Side-chain changes in a nanobody against a glyoxalase

The target, a glyoxalase from Pseudomonadota: MTPNGDWTFDHVNFHVASDAPILKFFADVLGWKPGPRPAFPFSGTWLYQHDDALIHLVDAEGDQPELVFSHICFRTQQEAADVLAKVRASGMPYQVRRHPERAVAQIFVQMPGAIVLELEARLSGPLEEARDY

The starting nanobody: QVQLVESGGGLVQPGGSLRLSCAASGFSFSYYNMYWVRQAPGKGPEWLSHMSASGSTAKYTDSVKGRFTISRDNAKNTLYLQMNSLKPDDTAVYYCVAEHPYVHELEYWGQGTQVTVSS

The predicted pose of the binder on its target:
Amino acid sequence: MTPNGDWTFDHVNFHVASDAPILKFFADVLGWKPGPRPAFPFSGTWLYQHDDALIHLVDAEGDQPELVFSHICFRTQQEAADVLAKVRASGMPYQVRRHPERAVAQIFVQMPGAIVLELEARLSGPLEEARDY
Amino acid sequence: QVQLVESGGGLVQPGGSLRLSCAASGFSFSYYNMYWVRQAPGKGPEWLSHMSASGSTAKYTDSVKGRFTISRDNAKNTLYLQMNSLKPDDTAVYYCVAEHPYVHELEYWGQGTQVTVSS
Repeated sequence: MTPNGDWTFDHVNFHVASDAPILKFFADVLGWKPGPRPAFPFSGTWLYQHDDALIHLVDAEGDQPELVFSHICFRTQQEAADVLAKVRASGMPYQVRRHPERAVAQIFVQMPGAIVLELEARLSGPLEEARDY
Repeated sequence: QVQLVESGGGLVQPGGSLRLSCAASGFSFSYYNMYWVRQAPGKGPEWLSHMSASGSTAKYTDSVKGRFTISRDNAKNTLYLQMNSLKPDDTAVYYCVAEHPYVHELEYWGQGTQVTVSS
């Protein structure tokens, strides 16, 4: 049992040019295969090891490299309002979305430079800053 | 605090020109794709133009292609829209929008600047 307040790794997100070869690599080498994905307004594929969707792929539009790192996600059982208060106090740029299918908030934080973190926290009540997809 | 502040709007006669500016602060402007979006009264938003974070790619919707030019100056954290051959149908509020190229959720909007094209 993970104590309250702990963070666990959830997934790595990549953008991918629509191209079957990368899916074949994950399947053949790692044994990770497509599975269920929430109804986001953008297309993509979640790759599973057993019940864990460890890789989230988002289909790119336009001329980009075949595979580009997007962000890393950590998950907590903490309440989203409490996490958001700490993010706000940090002064880092962020945006908050309601997960389309689960009672969680997704807090996207721009780190210095190019790195983005997603913080997924429990959403038990209203959160004014959270947008829907 | 993230801010996008548009300026350069106003009243202009048909056939005239305007240059809009968008001053950005509070985020890493050079890592973001930039857009110009306009909204006329009673209409939905129209995404007019897009410029990649590096400034290497610029795209336009058909209604403005050839008349409008998007550009950015990453050293000054500023986005521009040069608007030529303006028509009454170009009358709208013009918004500057920043979106992270790989994280759609990181999106910021300015307050808008009014452009009015009339005789």

The site is mostly β-strand, including target H15, S70, Y94, Q95, R97, F108, Q110 and V116, bordered by loop residues such as F42, P93 and A114. The nanobody meets it mainly through CDR3, with help from CDR1. Numbering runs sequentially along each chain, without an antibody scheme. All structures and outcomes here come from computation, and no affinity has been measured. Each variant changes the current lead, initially the starting nanobody, and is compared with it.

1. Can you tell whether Y32I with Y102R damages the interface? Prediction: yes, binding likely suffers badly. In the lead, Y32 in CDR1 hydrogen-bonds to target Q110, while Y102 in CDR3 lies against target H15, V68 and S70. Both rings go and a positive charge arrives, but the variant has no reliable pose to show which matters.

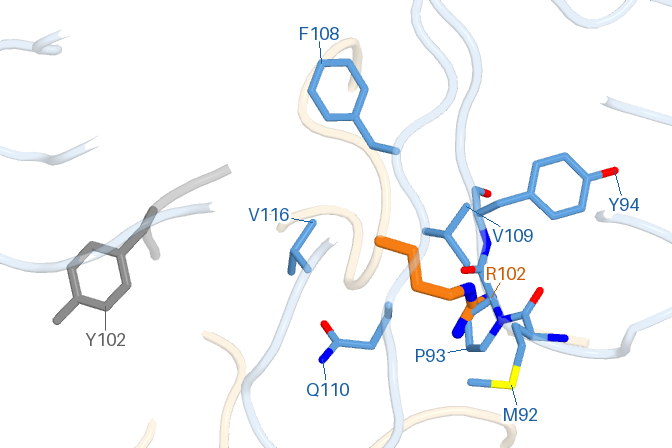
Y102R, with the variant laid onto the earlier pose and target Y94, F108 and Q110 drawn; old side chains are gray, new ones orange and target residues blue. Only one of the repeated predictions is pictured each time, with dashes for its possible hydrogen bonds; some don't hold up in repeat predictions, and the text doesn't count them.

2. Should Y31F with E107Y be avoided? Prediction: yes, binding drops sharply. Y31 in CDR1 rests on target G113 and A114, and the backbone of E107 in CDR3 hydrogen-bonds to target Q95. A tyrosine could in principle keep that bond, so these contacts do not explain why the variant finds no convincing pose.

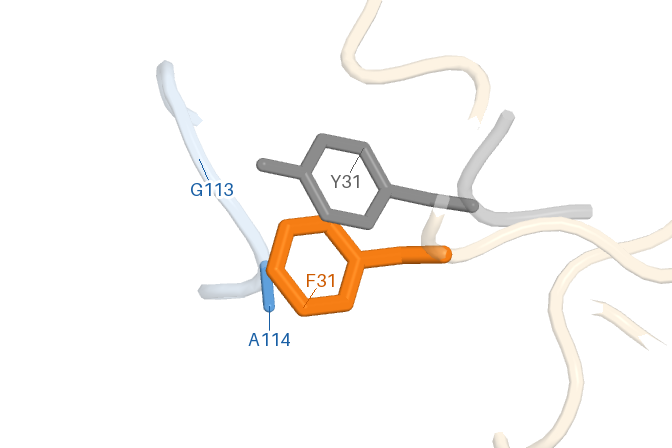
Y31F beside target G113 and A114.

3. Predict the consequence of H104V with L106F, both in CDR3, for target engagement. Prediction: probably much weaker engagement. H104 only grazes target H15, F42 and R97, whereas L106 nestles among target Y94, Q95, F108 and V116. A rigid ring might crowd that space, but the variant's placement is too uncertain to tell.

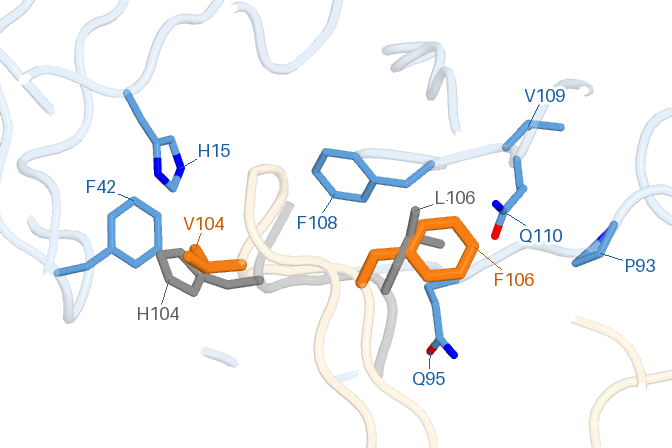
L106F and H104V with target H15, F42, Q95 and F108.

4. Is the V103A, L106V variant worse at binding than the current lead? Prediction: yes, far worse. V103 contacts target H71, F108 and V116, sharing the last two with L106. Shortening both CDR3 side chains plausibly leaves this hydrophobic patch underfilled, and no dependable pose emerges.

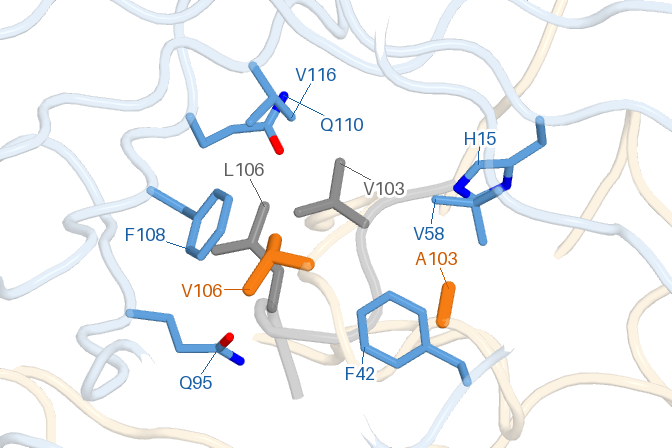
L106V and V103A with target Q95, F108 and V116.

5. Does Y32L with L106M damage the interface? Prediction: yes, binding likely suffers greatly. Leucine cannot make Y32's hydrogen bond to target Q110, and methionine trades L106's branched shape for a flexible chain. The model cannot place this variant with confidence, and either change could be responsible. The starting nanobody remains the lead.

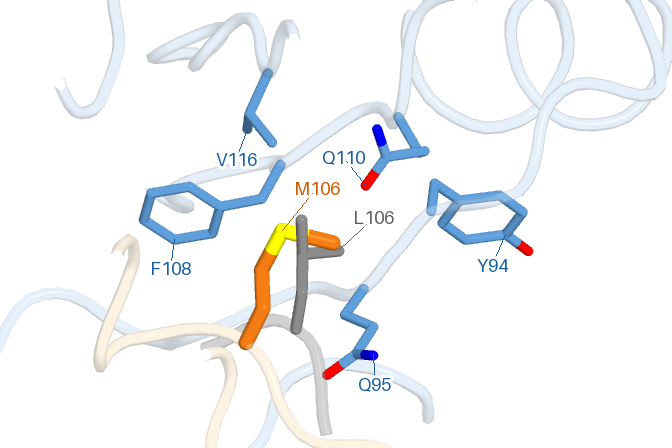
L106M among target Y94, Q95, F108, Q110 and V116.

6. Should P101E with Y108F, both in CDR3, be avoided? Prediction: no, the pair boosts binding. P101 skims target H15, and E101 skims both H15 and Q64. Without its hydroxyl, the binder's ring at 108 shifts from target Q95 to Y94. A freer loop backbone or better aromatic packing could explain the gain, though neither change is tested alone. Both are carried forward.

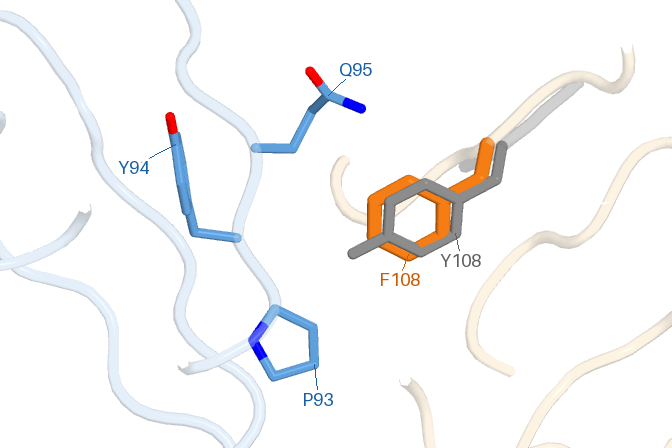
Y108F beside target P93, Y94 and Q95.

7. Predict the consequence of Y32F for target engagement. Prediction: probably stronger engagement. The hydrogen bond to target Q110 disappears, and the ring leans on that residue instead. Target Q110 also gains a hydrogen bond from the binder's S28 backbone and contact with L106, while binder E107 forms a salt bridge with target R97. Removing the hydroxyl while keeping the ring seems to let both loops settle more favorably. This variant becomes the current lead.

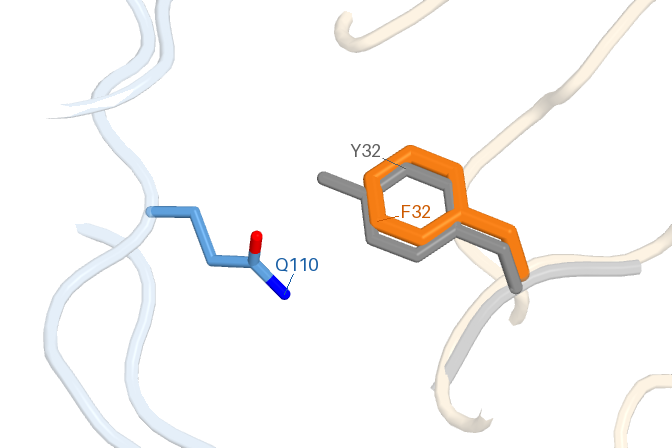
Y32F beside target Q110.

8. Is the F27A, Y102F variant worse at binding than the current lead? Prediction: yes, it is worse. F102 keeps the backbone hydrogen bonds to target H15 and S70, but A27 in CDR1 hardly reaches target P93, which F27 covers. Binder Q1 picks up contacts with target Y94, yet the S28 bond to target Q110 and the E105 and E107 links to target R97 vanish. The missing ring at 27 is the likelier cause, though it is not isolated.

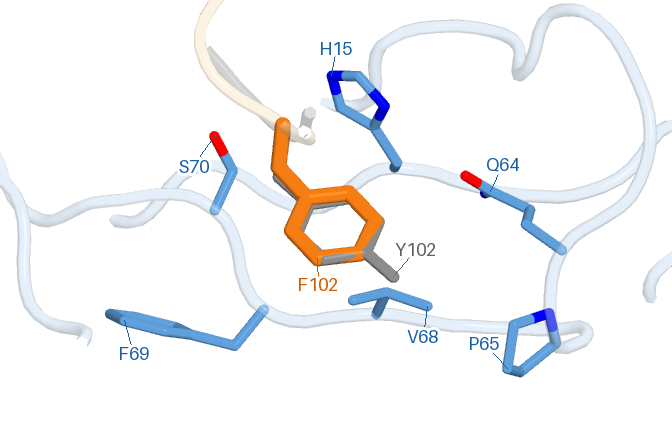
Y102F with target H15, V68 and S70.

9. Can you tell whether Y31R with E101D harms the interface? Prediction: yes, binding likely suffers. R31 keeps contact with target A114 but loses G113, perhaps because a flat ring covers these small residues better than a flexible, charged chain. The shorter D101 also gives up E101's faint contacts with target H15 and Q64.

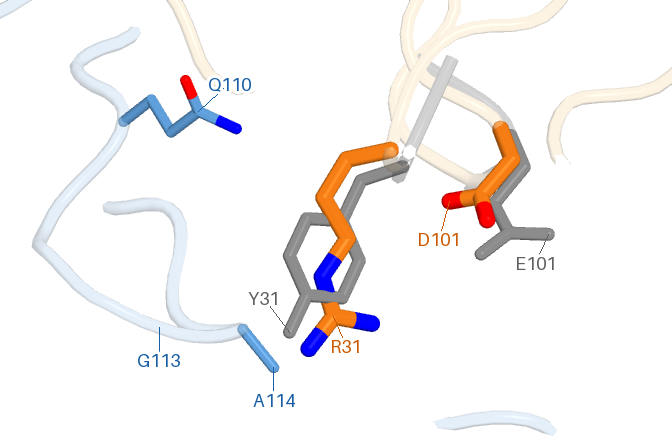
Y31R and E101D, with target Q110, G113 and A114.

10. Should G26V with E101D be avoided? Prediction: yes, binding drops. V26 in CDR1 merely brushes target G91 and P93, much as glycine brushes P93, and D101 again makes no lasting contact. Binder S28 trades its bond to target Q110 for one to the G113 backbone, and binder H104 and E105 leave target F42. E101D appears in both this variant and the previous one, which casts suspicion on it without proving it responsible.

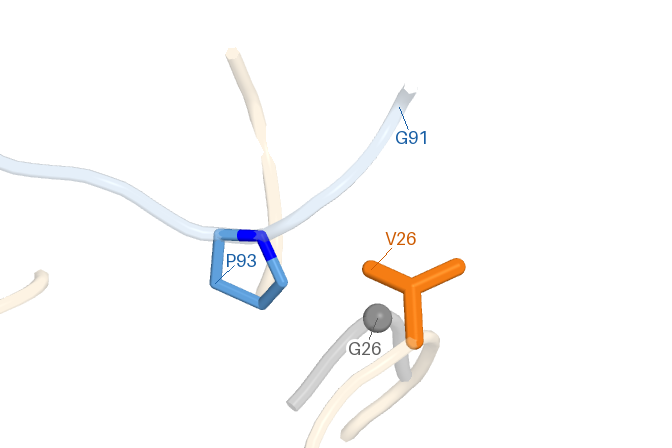
G26V near target G91 and P93, with the old binder laid onto the new pose.

11. Predict the consequence of S28T with F108Y for target engagement. Prediction: probably weaker engagement. The restored hydroxyl at binder position 108 hydrogen-bonds to the backbone of target Y94. However, T28 in CDR1 loses serine's backbone bond to target Q110, and L106 also comes away from Q110. The new bond apparently does not repay those losses.

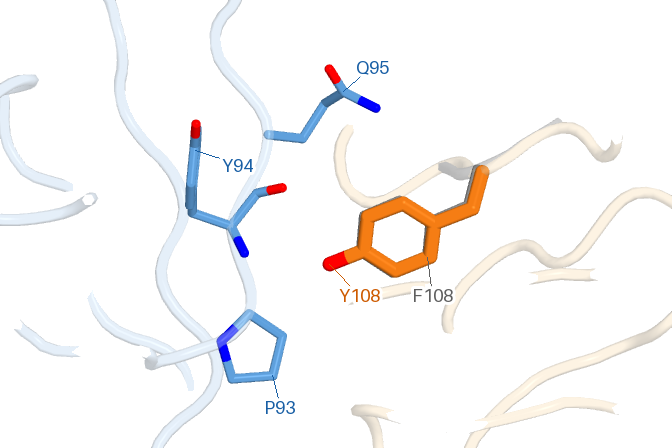
F108Y against target P93, Y94 and Q95.

12. Is the Y102H variant worse at binding than the current lead? Prediction: no, it is about equivalent. Histidine keeps the backbone hydrogen bonds to target H15 and S70 and the packing against V68 and S70. This suggests that the position works largely through its main chain and accepts a smaller ring. The lead keeps Y102.

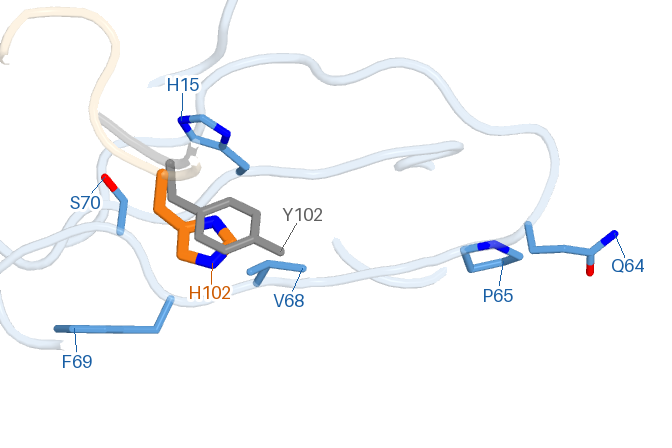
Y102H with target H15, V68 and S70.

13. Does E99Q with F108Y damage the interface? Prediction: yes, binding likely suffers. CDR3 position 99 has no persistent target contact with either side chain. Y108 moves from target Y94 to Q95, and binder V2, H104 and L106 lose their packing on target P93, F42 and Q110, respectively. Both variants that restore this tyrosine fall behind, hinting that phenylalanine fits better, although E99Q could act indirectly on the loop.

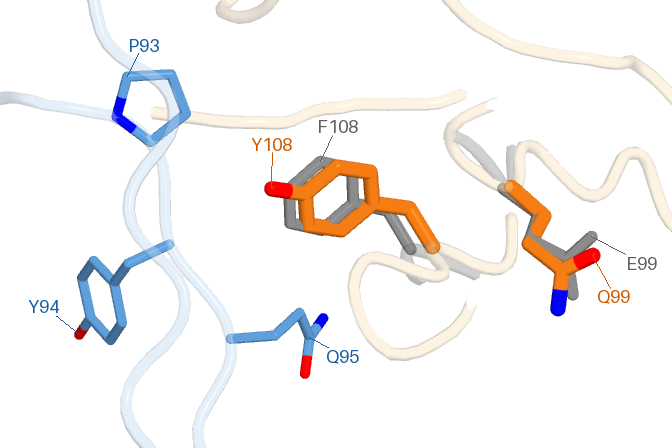
F108Y and E99Q, with target P93, Y94 and Q95.

14. Should T57S with H104W be avoided? Prediction: no, the pair boosts binding. In the lead, H104 now sits against target H15 and F42. The larger tryptophan keeps both and extends to target V58 and E61, while position 57 in CDR2 makes no stable contact before or after. The broader ring is thus the probable, though unisolated, source of the gain, which comes despite Y102 losing its packing on target S70 and E105 its hydrogen bond to target Y133. Both changes enter the current lead.

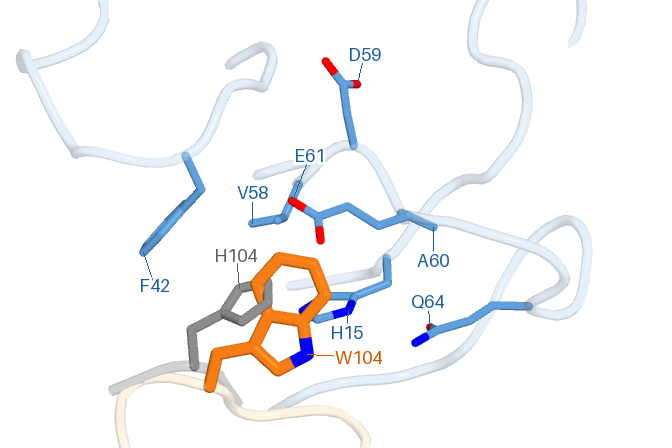
H104W with target H15, F42, V58 and E61.

15. Predict the consequence of E105L for target engagement. Prediction: probably far weaker engagement. Like glutamate, leucine at this CDR3 position touches target F42, F108 and Y133 and keeps a backbone hydrogen bond to target R97, against which it also packs. Binder W104, however, loses target F42, and binder F108 loses target Y94. Despite the aromatic neighbors, the negative charge may matter near target R97, although no salt bridge is modelled for E105.

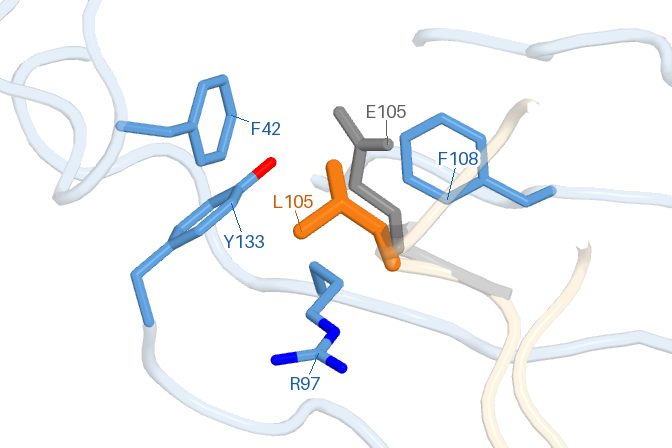
E105L among target F42, R97, F108 and Y133.

16. Is the H100Y, E105F variant worse at binding than the current lead? Prediction: yes, much worse. H100 in CDR3 rests on target V116, and both replacements add bulk, leaving no trustworthy pose. Losing glutamate again fits the previous result, but a contribution from H100Y cannot be excluded.

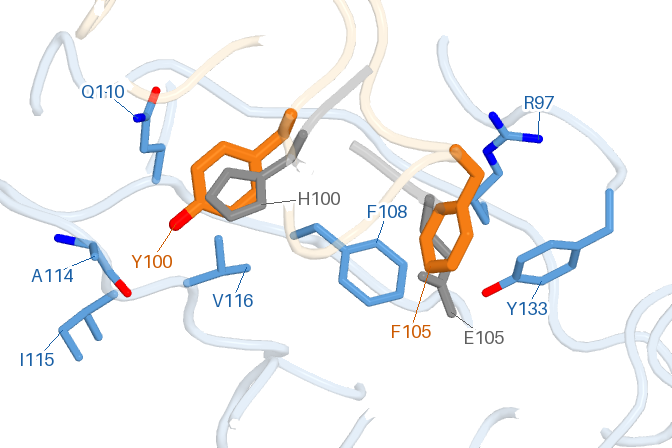
E105F and H100Y with target R97, F108, V116 and Y133.

The best design overall is variant 14, carrying Y32F, T57S, P101E, H104W and Y108F. It is predicted to bind far better than the start, with moderate confidence in its modelled interface.

Its sequence: QVQLVESGGGLVQPGGSLRLSCAASGFSFSYFNMYWVRQAPGKGPEWLSHMSASGSSAKYTDSVKGRFTISRDNAKNTLYLQMNSLKPDDTAVYYCVAEHEYVWELEFWGQGTQVTVSS

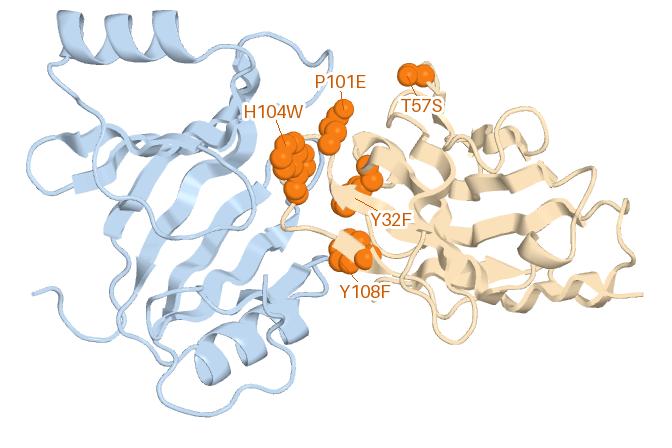
The final complex, with the target pale blue, the binder pale orange and side chains that differ from the start as orange spheres.

The predictions favor a binder whose CDR3 carries the interface. It has aliphatic V103 and L106 on target F108 and V116, a broad ring at 104 reaching target F42 and V58, and phenylalanine at 108 against target Y94. Glutamate is favored at 105, and at 107 it pairs with target R97. Position 102 supplies backbone hydrogen bonds to target H15 and S70 and accepts tyrosine or histidine. In CDR1, the favored design has rings at 27 and 31 over the target's loops, with S28 and a hydroxyl-free F32 meeting target Q110.

The clearest change to avoid is a hydrophobic replacement for E105. Replacing L106, shrinking F27 or V103, shortening E101 and restoring Y108 also look unfavorable, though each is seen only alongside another change.